Tuning a nanobody against a DUF3813 domain-containing protein

The target is a DUF3813 domain-containing protein.

Target sequence: MGNMLYQEAREAVARAELLALAAETDIQREAVQKEIQRAKNALNSAFHNSSMAEQEQLGHMQTQLQNITSMGQFE

Starting nanobody, numbered sequentially rather than by an antibody scheme: QVQLVESGGGLVQAGGSLRLSCAVSGRTSSLVAAGWFRQAPGKEREFVATILLSDGLALYADSVKGRFTISRDTAKNMVFLQMNSLKIEDTALYYCAVAEPGGFLASLAGGGYAYWGQGTQVTVSS

Structure prediction before any mutation:
Amino acid sequence: MGNMLYQEAREAVARAELLALAAETDIQREAVQKEIQRAKNALNSAFHNSSMAEQEQLGHMQTQLQNITSMGQFE
Amino acid sequence: QVQLVESGGGLVQAGGSLRLSCAVSGRTSSLVAAGWFRQAPGKEREFVATILLSDGLALYADSVKGRFTISRDTAKNMVFLQMNSLKIEDTALYYCAVAEPGGFLASLAGGGYAYWGQGTQVTVSS
Repeated sequence: MGNMLYQEAREAVARAELLALAAETDIQREAVQKEIQRAKNALNSAFHNSSMAEQEQLGHMQTQLQNITSMGQFE
Repeated sequence: QVQLVESGGGLVQAGGSLRLSCAVSGRTSSLVAAGWFRQAPGKEREFVATILLSDGLALYADSVKGRFTISRDTAKNMVFLQMNSLKIEDTALYYCAVAEPGGFLASLAGGGYAYWGQGTQVTVSS
């Protein structure tokens, strides 16, 4: 359990970024919306199991994910 | 704390191929992605490719799609760039870089990458 949730959140946000940048079709963009939601859920889970210092780092990742969402139609 | 060493650069004729390697050592457990960047003389450094270390998902610059392939060997902490159908405009110093979480992975300047190698020269001749 340790830092597993934190690691999963980091990986999910990175994946969402790459998929959002690669999406060219409506089907791919719909898949990105699901990946963004998965990343949001991973961040929320990690916050519940984090120190204040870790929560600050998770906050930066949440801002990154919000920026990815606002790049287009992933709302 | 993390060290990167590139190899495999050299002189090659247009249409030819090269394979770049990047050995990553040190404390690698926090890293989420690896990438290749390049810089030609008088130009700004540009993004070439990036790969997620967890599952191998990759993203490429439009100028290299279909010609270059990024890959990794997680057991050996190695990252590779297979470059096929090389063109004169691919001539550049190629850098390997690795990213920690929270930075954008495909930015042109590479601002999301915390550690960088010294670069390996690729020169494509006619």

Every structure and binding effect here is computed, not measured.

Round 1. If we introduce p.Asp55Glu and p.Phe104Leu into the starting nanobody, our first template, should we expect it to improve? Asp55 in CDR2 forms a salt bridge with target Arg15, and Phe104 in CDR3 rests against target Glu17 and Gln64.

Prediction: No, expect no meaningful change. Glu55 keeps the salt bridge, and the smaller Leu104 meets Glu17 but not Gln64. Preserving charge and hydrophobic character probably makes the swaps tolerable. The template stays.

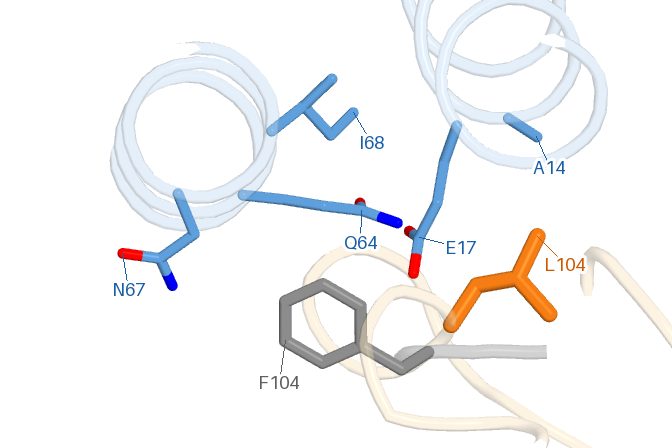
p.Phe104Leu near target Glu17 and Gln64, with the old side chain gray, the new one orange and target residues blue. Dashes in these pictures mark polar contacts in a single prediction; a bond that most other predictions lack is treated as absent in the text.

Round 2. Could p.Asp55Tyr and p.Leu105Asp boost affinity? Asp55 pairs with target Arg15. Leu105 in CDR3 lies against target Ala14, Glu17 and Leu18, and its backbone hydrogen-bonds to Glu17.

Prediction: No, they likely reduce binding, and the variant cannot be placed reliably on the target. Tyrosine gives up the charge pair, while aspartate would bring negative charge toward Glu17. Either could be responsible, and neither is kept.

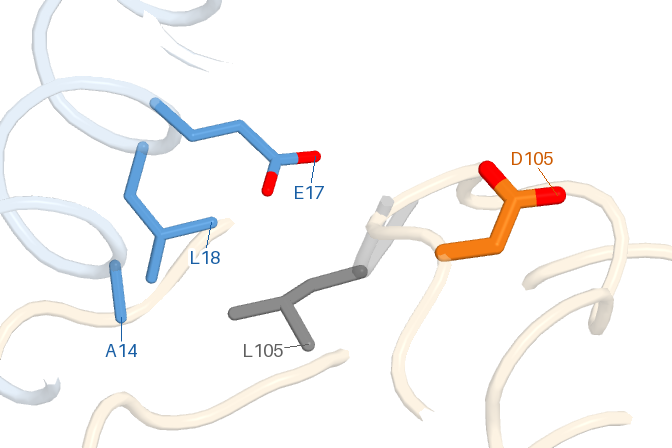
p.Leu105Asp, laid onto the template's pose, near target Ala14, Glu17 and Leu18.

Round 3. True or false: p.Ser30Gly and p.Ala99Gly make the nanobody a weaker binder? Ser30 in CDR1 hydrogen-bonds through its backbone to target Arg10. Ala99 in CDR3 has no consistent contact with the target.

Prediction: False, it is expected to become much stronger. Gly30 keeps the backbone bond, and Gly99 still makes no lasting contact. Nearby, binder Glu100 gains a salt bridge with target Arg10, Pro101 moves from target Met61 to Ala14, and the Gly102 backbone bonds to target Gln64. Glycine allows backbone angles that other residues disfavor, so the loops may settle more comfortably. Both mutations enter the template.

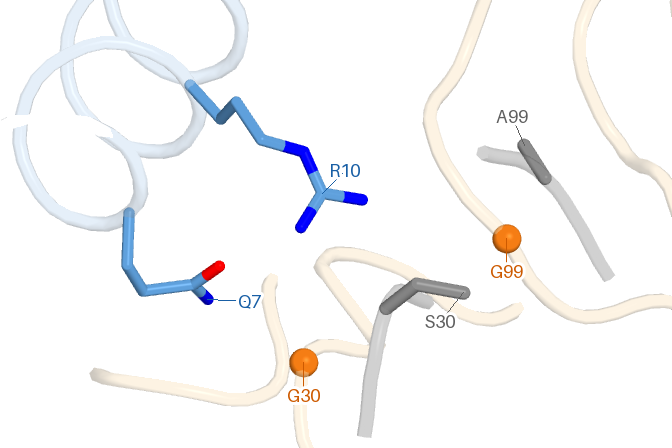
p.Ser30Gly and p.Ala99Gly, with target Gln7 and Arg10.

Round 4. If we introduce p.Val32Glu and p.Ser107Ala, should we expect an improvement? Val32 in CDR1 leans on target Arg10, while Ser107 in CDR3 only grazes target Leu21.

Prediction: No, expect a steep decline, with no dependable binding arrangement. Replacing a compact hydrophobic residue with a longer, charged one is the more drastic change, though the lost serine hydroxyl could also matter. The template stands.

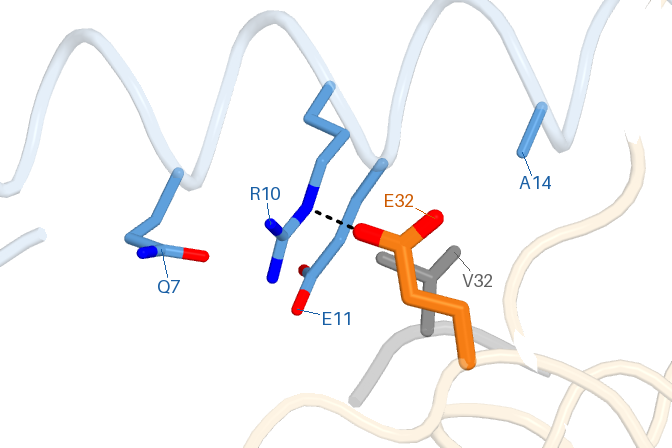
p.Val32Glu near target Arg10, Glu11 and Ala14.

Round 5. Could p.Val32Glu boost affinity alongside p.Leu57Phe? Val32 contacts target Arg10, and Leu57 in CDR2 sits against target Arg15, Leu18 and Leu19.

Prediction: No, the pair likely reduces binding sharply, again leaving the complex uncertain. Glu32 is common to both setbacks, which suggests that its charge or length suits the site poorly. Neither mutation is kept.

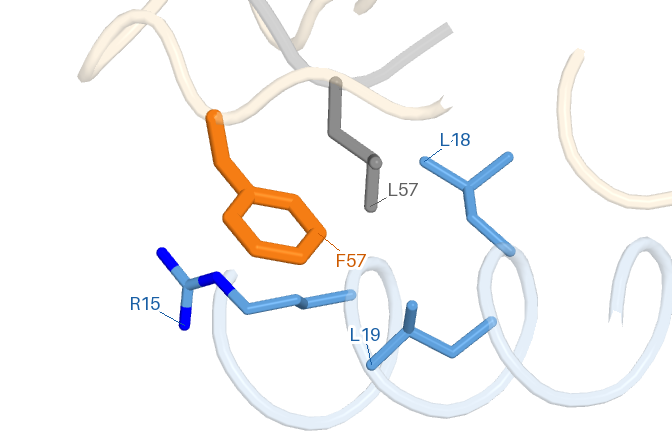
p.Leu57Phe near target Arg15, Leu18 and Leu19.

Round 6. True or false: p.Leu57Phe with p.Pro101Ser weakens the binder? Leu57 covers target Arg15, Leu18 and Leu19, and Pro101 in CDR3 touches target Ala14.

Prediction: True, it is modelled as weaker. Phe57 keeps both leucines and trades Arg15 for Ala22. Ser101 finds no steady partner, and binder Glu100 exchanges its salt bridge to target Arg10 for a backbone hydrogen bond. Less packing around position 101 may contribute, but the two mutations cannot be separated. The template is unchanged.

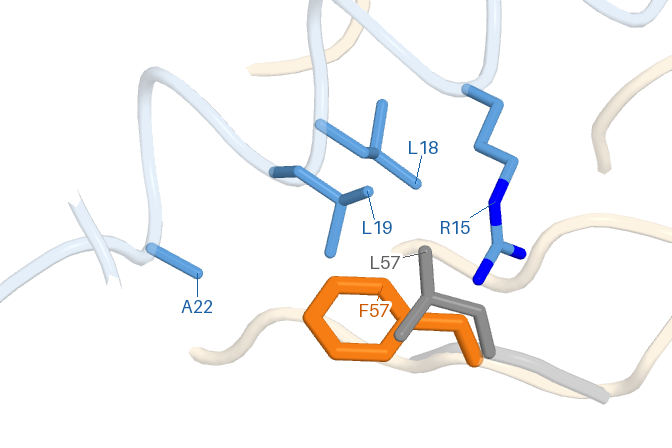
p.Leu57Phe among target Arg15, Leu18, Leu19 and Ala22.

Round 7. If we introduce p.Ser54Asn and p.Pro101Asn, should we expect the binder to improve? Ser54 in CDR2 just brushes target Glu11, and Pro101 rests on target Ala14.

Prediction: No, expect little change. Asn54 lies against Glu11 and hydrogen-bonds to it, while Asn101 only skims target Gln57. Binder Glu100 again loses its salt bridge, so that loss alone probably does not explain round 6. Gains and losses may cancel here, and the template stays.

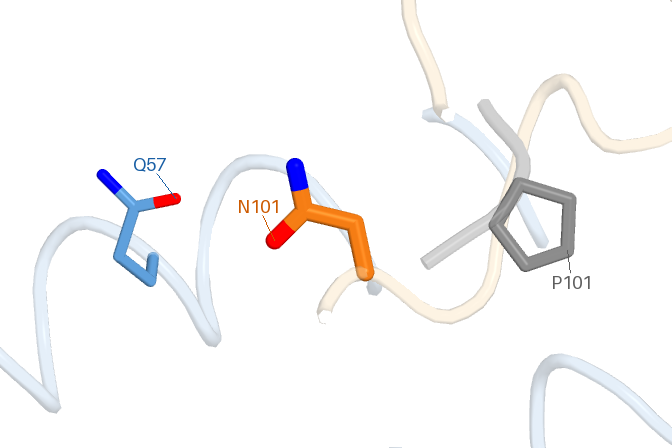
p.Pro101Asn near target Gln57, with the old binder laid onto the new pose.

Round 8. Could p.Leu57Asn and p.Gly102Glu boost affinity? Leu57 contacts target Arg15, Leu18 and Leu19. Gly102 in CDR3 makes a backbone hydrogen bond to target Gln64.

Prediction: No, they likely reduce binding greatly, and no trustworthy complex emerges. Polar asparagine is a poor match for two leucines, and glutamate adds bulk and charge where there was no side chain. Either may do the damage, and both are dropped.

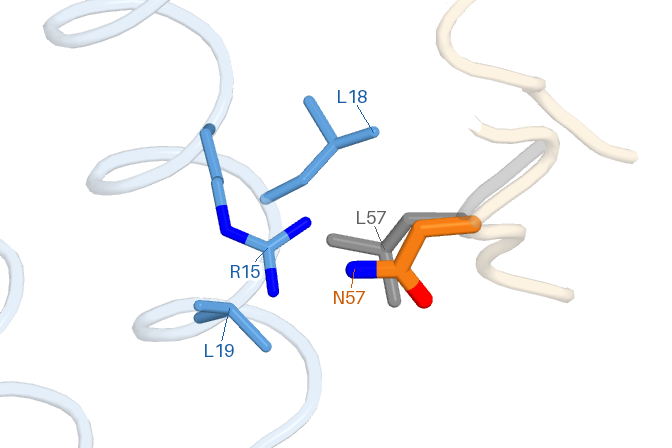
p.Leu57Asn, laid onto the template's pose, near target Arg15, Leu18 and Leu19.

Round 9. True or false: p.Leu57Phe with p.Tyr113Asp weakens the binder? Leu57 still lies on target Arg15, Leu18 and Leu19, while Tyr113 in CDR3 has no persistent target contact.

Prediction: False, it is computed to bind more strongly. The nanobody shifts on the target, leaving Phe57 against Arg15 and Asp113 hydrogen-bonded to target His60 and Gln64. Binder Ala33 now meets target Leu18, and framework Phe37 and Phe47 reach target Leu21, although the salt bridge from binder Lys65 to target Glu24 is among the contacts lost. The gain may come from the new seating as a whole. Both mutations join the template.

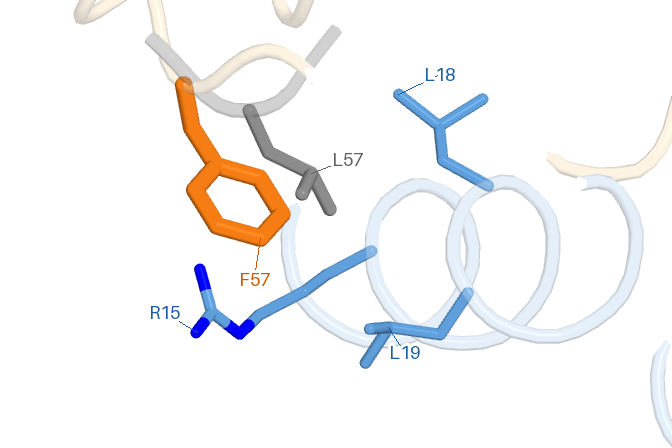
p.Leu57Phe beside target Arg15, Leu18 and Leu19.

Round 10. If we introduce p.Ala33Met and p.Gly103Arg, should we expect an improvement? Ala33 in CDR1 touches target Leu18, and the backbone of Gly103 in CDR3 bonds to target Glu17.

Prediction: No, expect a decline. Met33 spreads across target Ala14, Glu17 and Leu18, but binder Val32 loses Ala14 and binder Phe104 loses target Leu18 and Leu21. Arg103 only brushes target Glu17, Gln57 and His60. The long methionine may be crowding out its neighbors. The template stands.

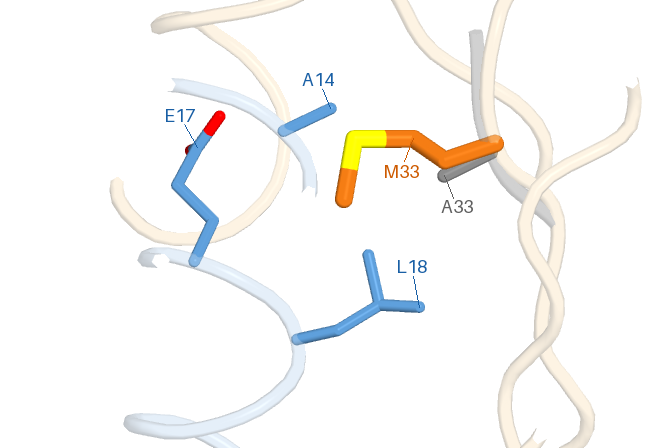
p.Ala33Met against target Ala14, Glu17 and Leu18.

Round 11. Could p.Gly103Arg boost affinity together with p.Asp113Glu? Gly103 makes its backbone bond to target Glu17, and Asp113 hydrogen-bonds to target His60 and Gln64.

Prediction: No, binding likely stays level. Arg103 again makes only glancing contacts and Glu113 holds none steadily, while binder Thr50 and Leu108 pick up target Leu21. The lost hydrogen bonds seem replaceable, and tolerance of Arg103 points toward Met33 as the problem in round 10. Neither mutation is adopted.

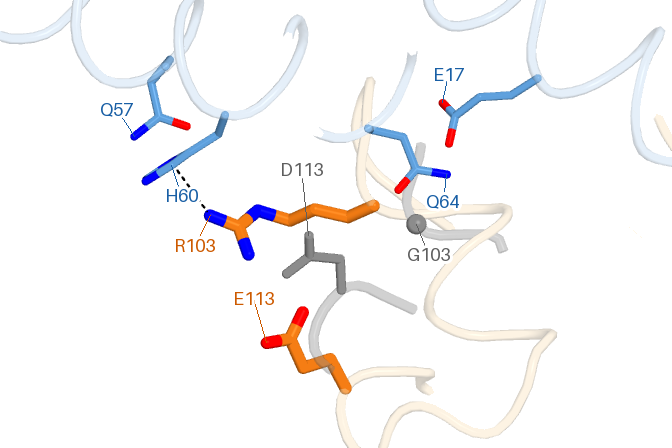
p.Gly103Arg and p.Asp113Glu, with target Glu17, Gln57, His60 and Gln64.

Round 12. True or false: p.Leu52Pro and p.Leu59Arg weaken the binder? Both sit in CDR2, Leu52 against target Ala14 and Leu18, and Leu59 against target Leu18, Leu19 and Ala22.

Prediction: True, it is expected to become far weaker, with no reliable placement on the target. Proline could distort the CDR2 backbone, and arginine would bring charge onto a hydrophobic stretch of helix. The template keeps both leucines.

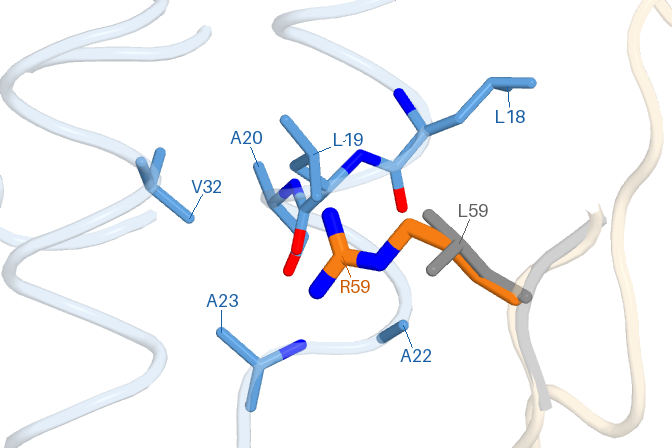
p.Leu59Arg, laid onto the template's pose, near target Leu18, Leu19 and Ala22.

Round 13. If we introduce p.Leu59Phe and p.Leu105Thr, should we expect the binder to improve? Leu59 covers target Leu18, Leu19 and Ala22. Leu105 contacts target Glu17, Leu21 and Ile68, with a backbone bond to Glu17.

Prediction: Yes, improvement is expected. Phe59 stays on both leucines. Thr105 keeps the backbone bond, adds a side-chain hydrogen bond to Glu17, and nestles against Ile68 and target Met71. Threonine plausibly suits this mixed site by offering a hydroxyl to the acid and a methyl to the hydrophobic residues, though Phe59 may share the credit. Both enter the template.

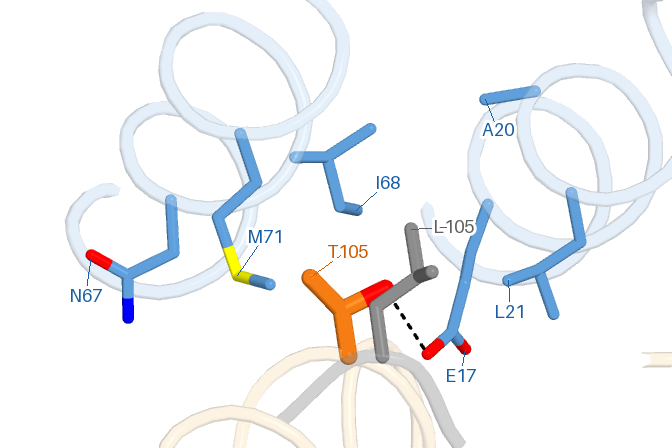
p.Leu105Thr among target Glu17, Leu21, Ile68 and Met71.

Round 14. Could p.Phe57Arg and p.Gly102Ala boost affinity? Phe57 now only grazes target Arg15, and the Gly102 backbone bonds to target Glu17.

Prediction: No, they likely reduce binding severely. Arg57 puts positive charge close to Arg15. Ala102 merely brushes target Glu17 and Gln64, the backbone bonds from binder positions 102 and 103 to Glu17 disappear, and Asp113 lets go of Gln64. Charge repulsion and a loop that cannot accommodate even a methyl group are both plausible causes. The template stays.

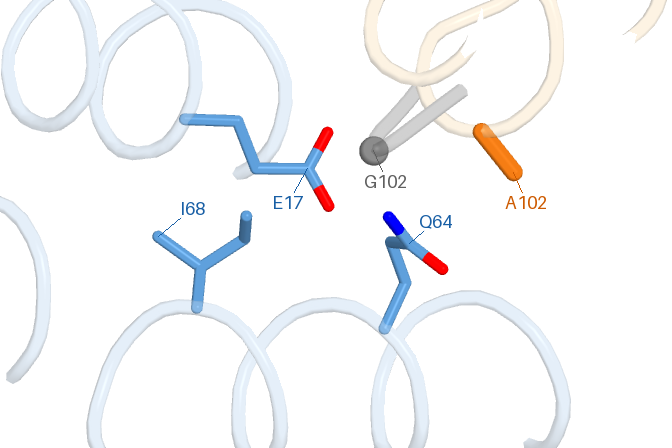
p.Gly102Ala near target Glu17, Gln64 and Ile68.

Round 15. True or false: p.Pro101Ala and p.Leu108Gly weaken the binder? Pro101 sits against target Arg10, Val13 and Met61, while Leu108, also in CDR3, lightly touches target Leu21.

Prediction: True, it is modelled as much weaker. Ala101 keeps the same partners and Gly108 has no steady ones. Binder Thr105 loses its side-chain bond to target Glu17, and binder Ala109 leaves target Met71. These modest changes hardly explain so large a drop, although both mutations could loosen CDR3. Neither is kept.

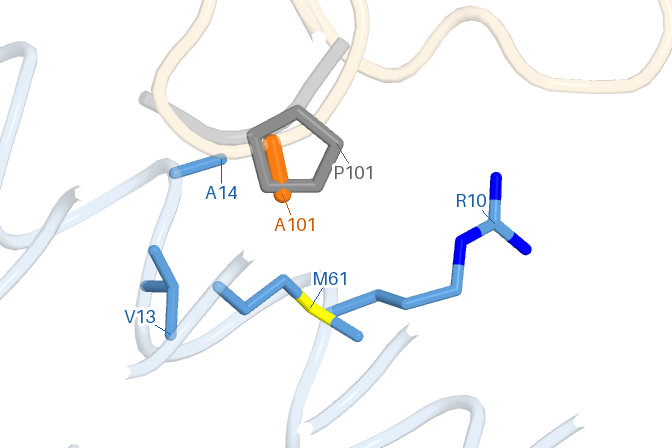
p.Pro101Ala beside target Arg10, Val13, Ala14 and Met61.

Round 16. If we introduce p.Val32Glu and p.Phe59Leu, should we expect an improvement? Val32 now rests on target Ala14, and Phe59 on target Leu18 and Leu19.

Prediction: No, expect a decline. Glu32 gains a hydrogen bond to target Gln7 and a salt bridge with Arg10, but comes close to the like-charged target Glu11. Leu59 keeps both leucines and regains Ala22. Repulsion and lost packing at position 32 may outweigh the new bonds, although removing the ring at 59 could also contribute. The template stands.

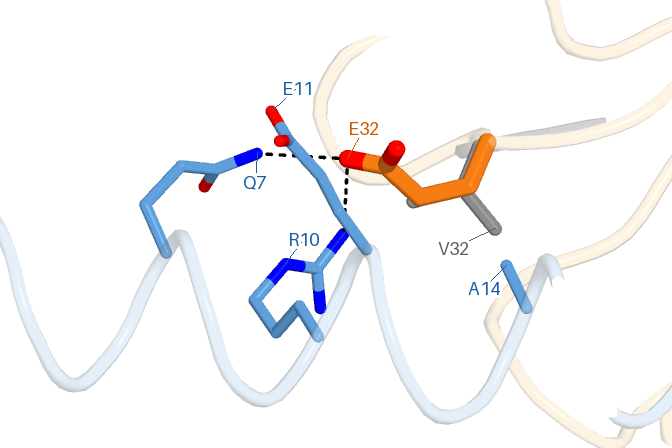
p.Val32Glu among target Gln7, Arg10, Glu11 and Ala14.

The best design is the template from round 13, carrying p.Ser30Gly, p.Leu57Phe, p.Leu59Phe, p.Ala99Gly, p.Leu105Thr and p.Tyr113Asp. It is predicted to bind far better than the starting nanobody, through a confidently modelled interface.

Final sequence: QVQLVESGGGLVQAGGSLRLSCAVSGRTSGLVAAGWFRQAPGKEREFVATILLSDGFAFYADSVKGRFTISRDTAKNMVFLQMNSLKIEDTALYYCAVGEPGGFTASLAGGGDAYWGQGTQVTVSS

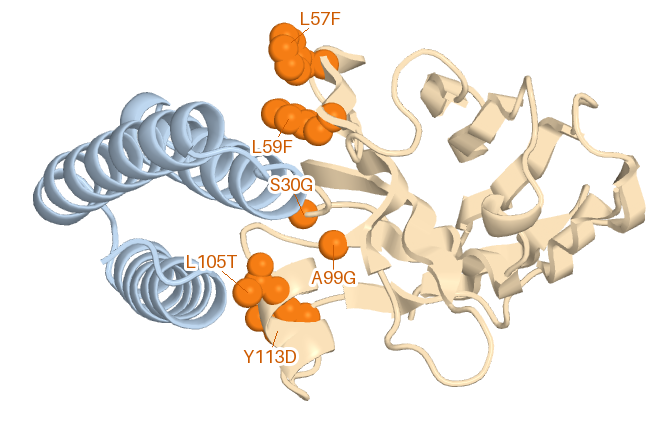
The final complex, with the target pale blue, the binder pale orange and side chains that differ from the start as orange spheres.

What does this target want? The predictions favor hydrophobic cover for its helical patch of Ala14, Leu18, Leu19, Leu21 and Ala22. The binder supplies this with compact Val32 and Ala33, together with Phe47, Thr50, Leu52, Phe59 and Phe104. Target Glu17 is the polar hub, bonding to the backbone of binder residues 102 through 105. The favored loop has glycine at 102, a threonine at 105 that also reaches target Ile68 and Met71, and Pro101 and Leu108 left in place. At the edges, an acid at binder position 55 pairs with target Arg15, and Ser54 and Asp113 hydrogen-bond to target Glu11 and Gln64. Glycines at binder positions 30 and 99 are favored as a pair.

Because the mutations come in pairs, the warnings are inferences. The predictions disfavor glutamate at binder position 32, bulk at 33, proline at 52, asparagine or arginine at 57, arginine at 59, a side chain at 102, and aspartate at 105. An added contact appears to help only when the surrounding charges and packing can accommodate it.